Designing a minibinder against a Csu type fimbrial protein

The target, a Csu type fimbrial protein from Collimonas or possibly one domain of it, has this sequence: MKYTPGYLSNAGVMAFATVAATALAASDKAAVKASVAANCTIVVVGELNFGALDQSSNESTATGSVFYWCTKGTPYTITLDNGENYDAGSAKRQMKQLGGPGLLPYQLSIDKESGIGNGLPVNARAVLSGTIFGHDIRSSVAADYVDNVTVTIEP

The starting design, a minibinder of 64 residues, has this sequence: DENYVEFEFEYTNEDGTETKRLTMRIPIDKPDGEITEEEMREYEREARRKMRNVVRMLREEERQ

Structure prediction before any mutation:
Amino acid sequence: MKYTPGYLSNAGVMAFATVAATALAASDKAAVKASVAANCTIVVVGELNFGALDQSSNESTATGSVFYWCTKGTPYTITLDNGENYDAGSAKRQMKQLGGPGLLPYQLSIDKESGIGNGLPVNARAVLSGTIFGHDIRSSVAADYVDNVTVTIEP
Amino acid sequence: DENYVEFEFEYTNEDGTETKRLTMRIPIDKPDGEITEEEMREYEREARRKMRNVVRMLREEERQ
Repeated sequence: MKYTPGYLSNAGVMAFATVAATALAASDKAAVKASVAANCTIVVVGELNFGALDQSSNESTATGSVFYWCTKGTPYTITLDNGENYDAGSAKRQMKQLGGPGLLPYQLSIDKESGIGNGLPVNARAVLSGTIFGHDIRSSVAADYVDNVTVTIEP
Repeated sequence: DENYVEFEFEYTNEDGTETKRLTMRIPIDKPDGEITEEEMREYEREARRKMRNVVRMLREEERQ
């Protein structure tokens, strides 16, 4: 997404005015127009890192933040894709073992799915929360696991 | 519509116990052009300015 420069301070309104001039004066109105496009921009994405997983735990949790802005007054939605290793059969996101075939299911949610833009500067935050359940931790091979999830914010 | 320069920052909380990697993308209007040193410094200044706001937001959250 690219920035579209522009400011909408007022959509120009043309008013008809009748001027009767007996003193050789003349007046009329000139339109002054500008527009501001509705736009959203993600500025910073913080990673979501579970760290070392504890096989004795019932679950592991982690958070990651997305910092963004949308033009003032602009309603927007936030969506997440299913990641790069989604399993349609179980309907679960998965992390994939680096350098191997292992998969590690996890859950991911976001604290908001919509909002209204407050304008610049960066002034909005969305929090992703991740969970790995203990039985999945215990079923996994020892390795590093990664996934990539795309966050989209649309006006 | 997606040419950008990417900056990675490490954020460490106030007591030094946690470090998080933050990735920032600054859009650019040069799909095929070379980025000059002056342009890169300008992008870096913009990135650092925006990061100050992000850091403030993170600090406020840590204070609960």

The site on the target takes in the strand residues Ile42 to Gly46, Thr63, Phe67 and Asn123 to Arg125, along with the loop residues Glu47, Pro121 and Val122. It thus combines a hydrophobic patch with exposed strand backbone and a few polar or charged groups. All structures and binding outcomes here come from computer prediction, and none has been measured.

Every substitution is in the binder, and each candidate is made from, and compared with, the best design so far. At first that is the starting design, which the model cannot place on the target with confidence.

1. What does Leu22→Phe, in the binder's second strand, do to the complex? Result: The modelled interface improves. With leucine there is no reliable binding arrangement, whereas Phe22 settles against the target's Val44, Val45, Gly46 and Phe67. Glycine has no side chain and leaves room on a strand's surface, so a broad ring can plausibly cover it while reaching the neighbouring valines and aromatic ring. Phe22 is carried forward.

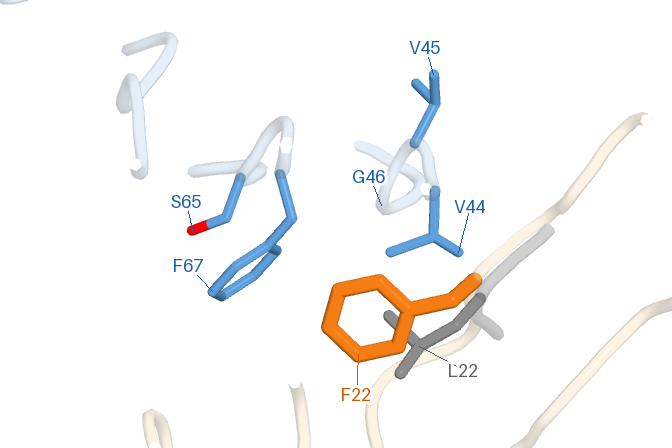
Leu22→Phe beside the target's Val44, Val45, Gly46 and Phe67, with the old side chain in gray, the new one in orange and target residues in blue. Here and below, any dashes link polar atoms that lie close in one sampled model; the text counts only contacts that most of the models share.

2. How does Leu58→Val, in the binder's helix, fare? Result: This candidate is predicted to bind more weakly. Leu58 rests against the target's Phe67, and valine still touches that ring. Being one carbon smaller, it probably covers the ring less fully, and it is also less suited to a helix. Leu58 stays.

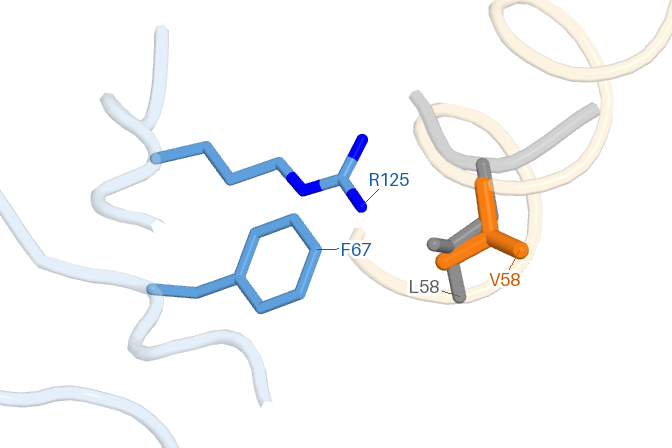
Leu58→Val with the target's Phe67 and Arg125.

3. Does Ile26→Leu, further along the second strand, make a difference? Result: The prediction is essentially unchanged. Neither side chain makes a lasting contact with the target, so swapping these similar hydrophobic residues has little to act on. Elsewhere the binder's Lys20 gains a hydrogen bond to the backbone of the target's Thr63, without evident benefit. The substitution is not kept.

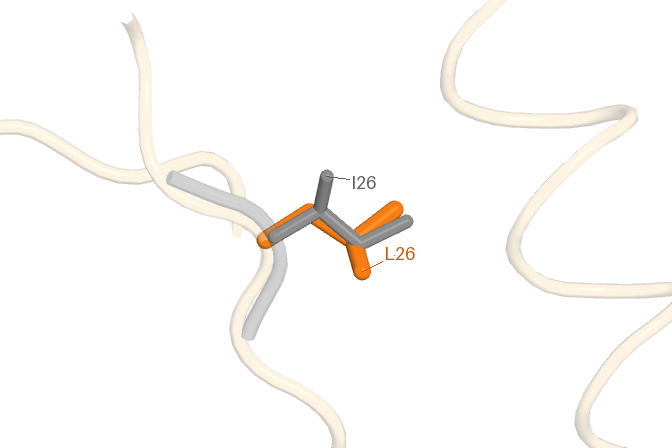
Ile26→Leu, with no target residue near enough to be drawn.

4. What follows from Lys20→Glu + Met51→Ser, in the second strand and the helix respectively? Result: The candidate underperforms badly in silico, and its placement on the target becomes uncertain. Beforehand, Lys20 only grazes the target's Thr63 and Met51 only grazes Val44, so these light contacts hardly explain the size of the loss. Glutamate might be repelled by the target's nearby Glu47, or serine might weaken the helix and its hydrophobic packing. The two effects cannot be separated, and both substitutions are dropped.

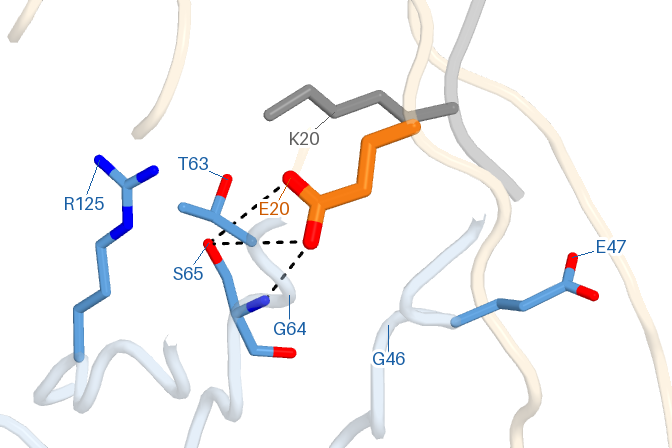
Lys20→Glu with the target's Gly46, Glu47, Thr63, Ser65 and Arg125.

5. How does the model respond to Glu61→Asp, near the end of the helix? Result: Predicted binding stays about level. Glu61 forms a salt bridge with the target's Arg125, and the shorter aspartate forms it too, suggesting that the arginine can accommodate either length. The binder's Lys20 again picks up a hydrogen bond to the backbone of the target's Thr63, with no clear gain. The best design so far retains Glu61.

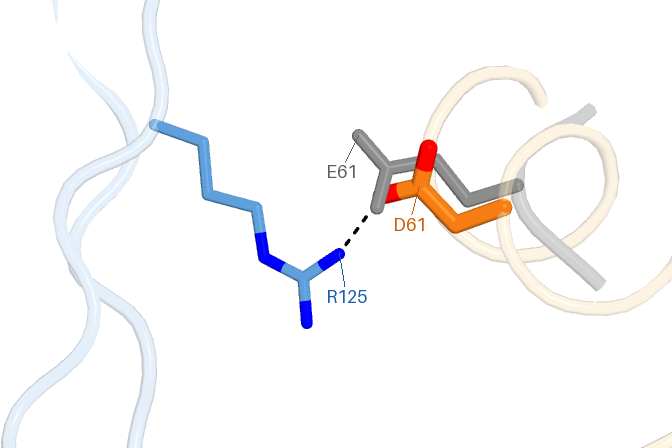
Glu61→Asp with the target's Arg125.

6. What is the effect of Lys50→Ile + Val54→Lys, one helical turn apart? Result: The pair is predicted to destabilize the complex severely, leaving no dependable binding arrangement. In the best design so far, Lys50 just brushes the target's Val43, while Val54 nestles against Val44 and Phe67. A charged lysine would be expensive to bury between those hydrophobic side chains, which makes position 54 the natural suspect, although this candidate alone cannot assign blame. The pair is discarded.

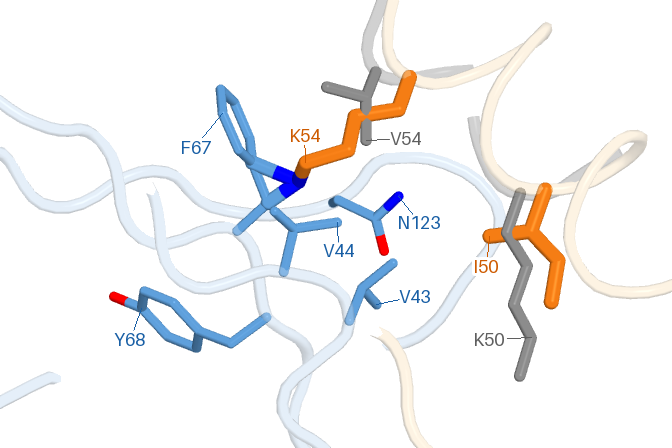
Lys50→Ile + Val54→Lys with the target's Val43, Val44, Phe67, Tyr68 and Asn123.

7. Does Arg21→His, in the second strand, shift the prediction? Result: The candidate performs about as well as the best design so far in silico. Arg21 lies against the target's Glu47 and shares a backbone-to-backbone hydrogen bond with it, and histidine preserves both interactions. Strand pairing uses main-chain atoms, which probably explains why the side chain can change at so little cost. Arg21 remains.

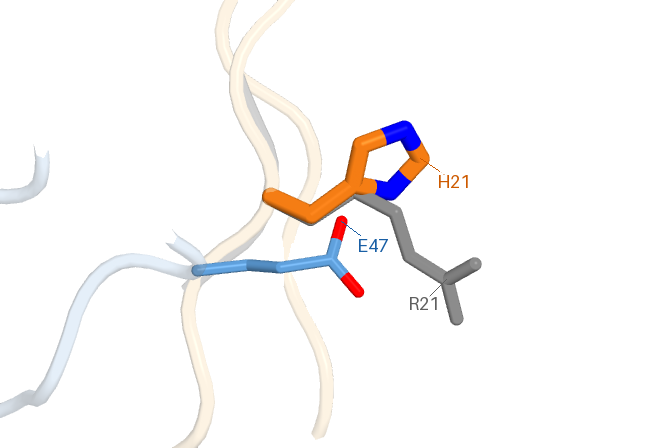
Arg21→His with the target's Glu47.

8. What happens with Leu58→Glu in the helix? Result: By the model, this candidate is less likely to bind. Glutamate gives up leucine's contact with the target's Phe67 and forms a salt bridge with Arg125 instead. The binder's Phe9 gains a contact with the target's Val44, but Phe22 loses Val45 and Met24 loses Val43. An exposed charge pair seems to be poor compensation for hydrophobic cover over Phe67 and the disturbed packing along the strand. Leu58 is retained.

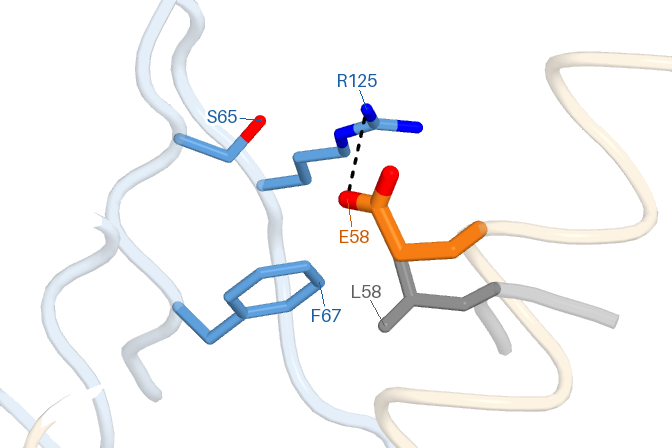
Leu58→Glu with the target's Ser65, Phe67 and Arg125.

9. And how does Leu58→Ile compare? Result: The modelled interface holds steady. Isoleucine, the same size as leucine, also sits against the target's Phe67. Since it branches next to the backbone just as valine does, valine's weaker showing more likely reflects its size than its branching. Together, the variants suggest that this position needs enough nonpolar bulk to cover the ring. With nothing gained, Leu58 stays.

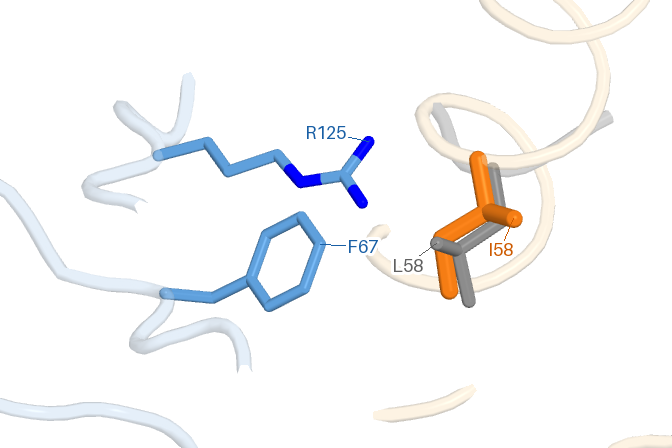
Leu58→Ile with the target's Phe67 and Arg125.

10. What does Val54→Leu, on its own in the helix, bring about? Result: The modelled interface deteriorates sharply. Valine fits against the target's Val44 and Phe67, but with leucine the model can no longer settle on a placement. Both residues are hydrophobic, so the likely difficulty is shape: a longer side chain may crowd a snug space and hold the helix away from the target. Lysine, tried here in candidate 6, is also longer than valine. Val54 is kept.

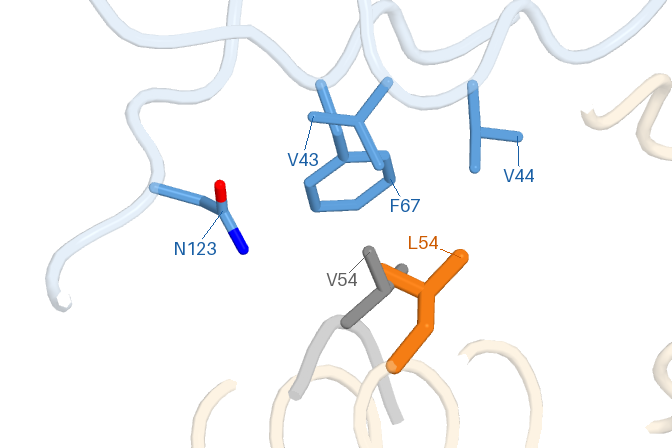
Val54→Leu with the target's Val43, Val44, Phe67 and Asn123.

11. How does Lys50→Ile fare as a single substitution? Result: It is predicted to stabilize the complex. Where lysine merely skims the target's Val43, isoleucine makes a proper hydrophobic contact with it. The binder's Phe9 also comes to rest on the target's Val44, and Arg25 gains a backbone-to-backbone hydrogen bond with Val43, extending the strand pairing. A nonpolar partner for Val43 appears to seat this end of the interface better. The result also points to Val54→Lys as the damaging change in candidate 6. Ile50 joins the best design so far.

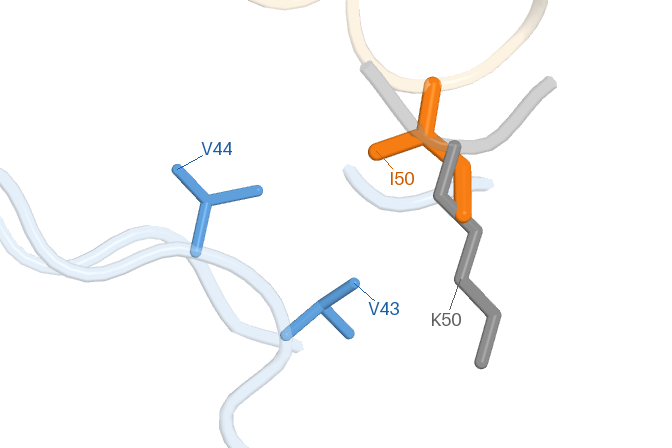
Lys50→Ile with the target's Val43 and Val44.

12. What comes of Glu61→Arg, near the end of the helix? Result: The candidate is far less likely to bind, by the model, and has no trustworthy position on the target. Glu61 pairs with the target's Arg125, whereas arginine would bring a bulky positive group up against another. Charge repulsion, perhaps with crowding, is the likely cause. The substitution is rejected.

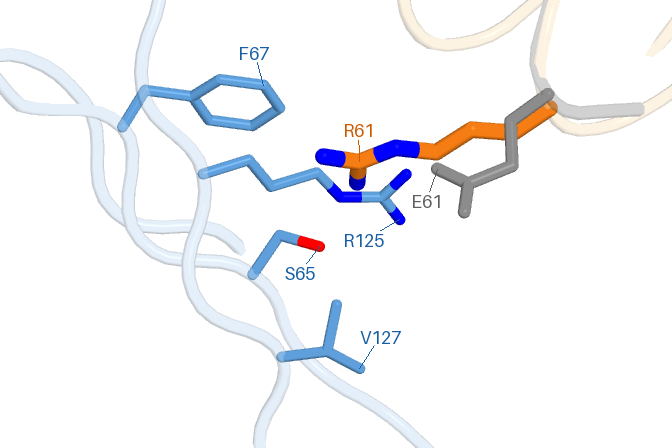
Glu61→Arg laid onto the earlier design's pose, with the target's Ser65, Phe67, Arg125 and Val127.

13. What about Glu61→Ser at the same position? Result: This candidate outperforms the best design so far in silico. The salt bridge to the target's Arg125 gives way to a hydrogen bond from serine, so a negative charge is evidently not required. A small neutral group may satisfy the arginine while shedding its water more cheaply than glutamate or aspartate, though the contacts alone do not explain the advantage. Ser61 is carried forward.

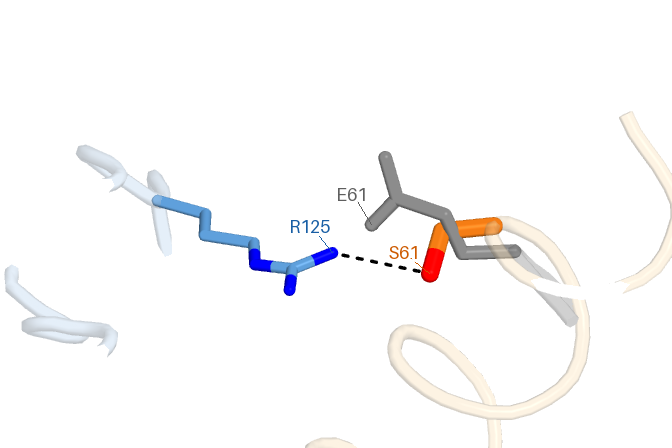
Glu61→Ser with the target's Arg125.

14. How do Lys20→Leu + Phe22→Ile, both in the second strand, affect the complex? Result: Predicted binding is much weaker, and the model no longer places the binder reliably. In the best design so far, Lys20 donates a hydrogen bond to the target's Thr63, and Phe22 covers Val44, Gly46 and Phe67. Leucine's side chain cannot make that bond, and isoleucine lacks the ring's breadth. The starting design's uncertain placement with Leu22 makes loss of the ring a plausible cause, but neither change is tested alone. Both are dropped.

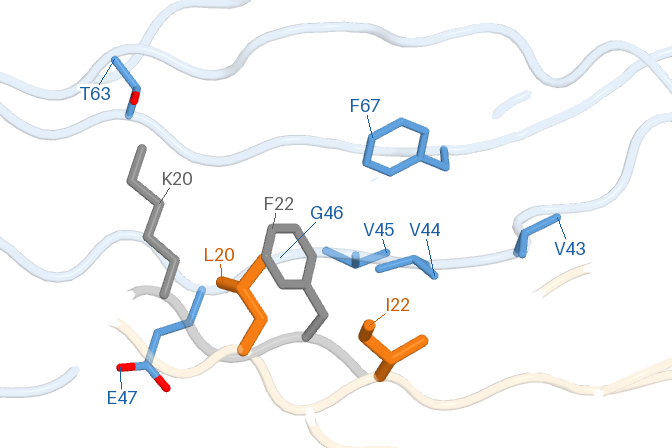
Lys20→Leu + Phe22→Ile with the target's Val44, Gly46, Glu47, Thr63 and Phe67.

15. What is the outcome of Asp1→Ser + Asn53→Ile, at the binder's N-terminus and in its helix? Result: The candidate is predicted to bind more tightly. Position 1 has no persistent target contact with either residue. Asn53 only just reaches the target's Pro121 and Asn123, whereas Ile53 lies against the nonpolar Pro121 and Val122, and the binder's Met24 gains a contact with the target's Val43. Extending the helix's hydrophobic face to this loop is a plausible explanation, but the paired change leaves the credit unproven. Both substitutions are carried forward.

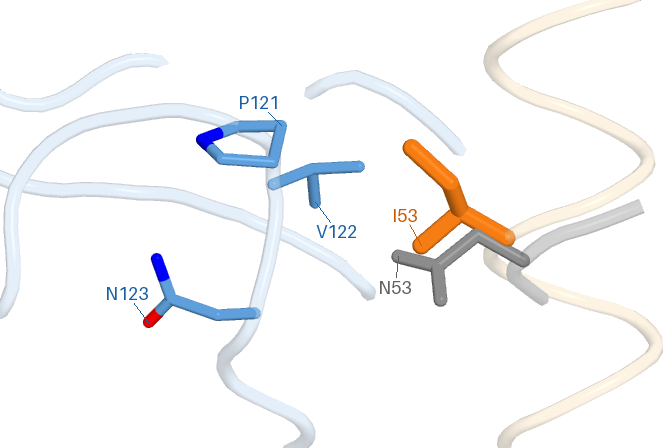
Asn53→Ile with the target's Pro121, Val122 and Asn123.

16. Do Asn3→Tyr + Glu14→Leu, both in binder loops, alter the prediction? Result: The modelled interface is neither clearly better nor worse. Neither position engages the target consistently before or after, so the added hydrophobic groups find no partner there. The binder's Met24 loses its contact with the target's Val43 at no apparent cost. Neither substitution is kept.

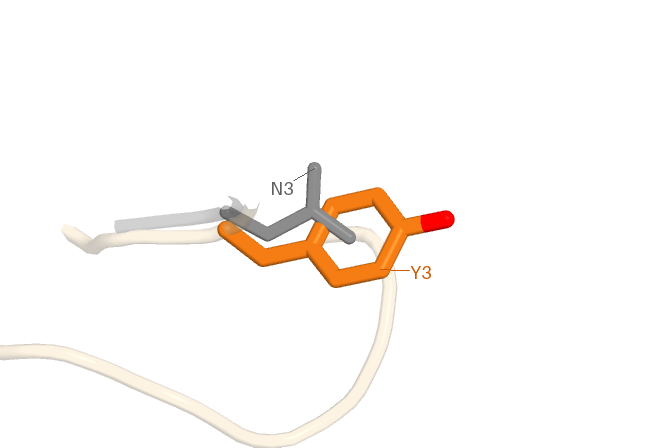
Asn3→Tyr, with no target residue within drawing range.

17. What does Lys20→Gln do in the second strand? Result: Predicted binding is much the same. Lysine's hydrogen bond to the target's Thr63 disappears, glutamine makes no regular contact in its place, and the binder's Met24 again slips off the target's Val43. The bond to Thr63 therefore seems dispensable. This adds to the suspicion on Phe22→Ile in candidate 14, although glutamine cannot show how leucine or glutamate would behave at position 20. Lys20 stays.

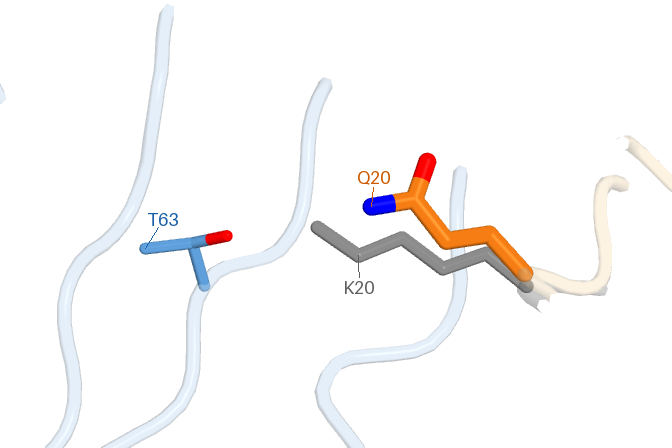
Lys20→Gln with the target's Thr63.

The best design overall is candidate 15, which differs from the start by Asp1→Ser + Leu22→Phe + Lys50→Ile + Asn53→Ile + Glu61→Ser. It far outperforms the starting design in silico, and the model is confident of its interface.

Its sequence is: SENYVEFEFEYTNEDGTETKRFTMRIPIDKPDGEITEEEMREYEREARRIMRIVVRMLRESERQ

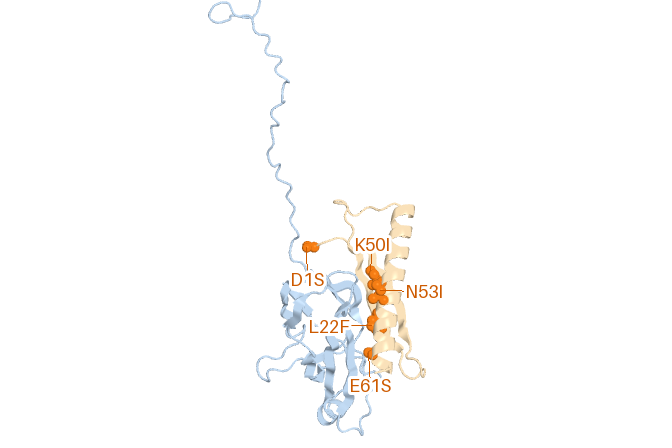
The whole final complex, with the target in pale blue, the binder in pale orange and the side chains that differ from the start as orange spheres.

For this target, the predictions favor a binder that pairs a strand with the target's strand and covers the adjacent hydrophobic patch. The backbones of the binder's Arg21, Thr23 and Arg25 hydrogen-bond to those of the target's Glu47, Val45 and Val43, respectively. Arg21 also forms a salt bridge with Glu47 in the final design, though histidine serves about equally well in an earlier one. Position 22 does best with an aromatic ring over the target's Val44, Gly46 and Phe67, supported by the binder's Phe9 on Val44 and Met24 on Val43 and Val44.

Along the helix, the predictions favor hydrophobic side chains sized to their places: isoleucine at 50 for the target's Val43, compact valine at 54 for Val44 and Phe67, and leucine or isoleucine at 58 for Phe67. Isoleucine at 53 probably helps by reaching Pro121 and Val122, while the binder's Met57, never varied, contacts Phe67, Asn123 and Ala124. Facing the target's Arg125, position 61 does best with a small hydrogen-bonding serine, and acidic residues are tolerated.

The predictions argue against smaller aliphatic residues at 22, longer or charged ones at 54, shorter or acidic ones at 58, and arginine at 61. They also warn against combining glutamate at 20 with serine at 51, and show little return from the changes tried at 3, 14 and 26, which lie away from the interface.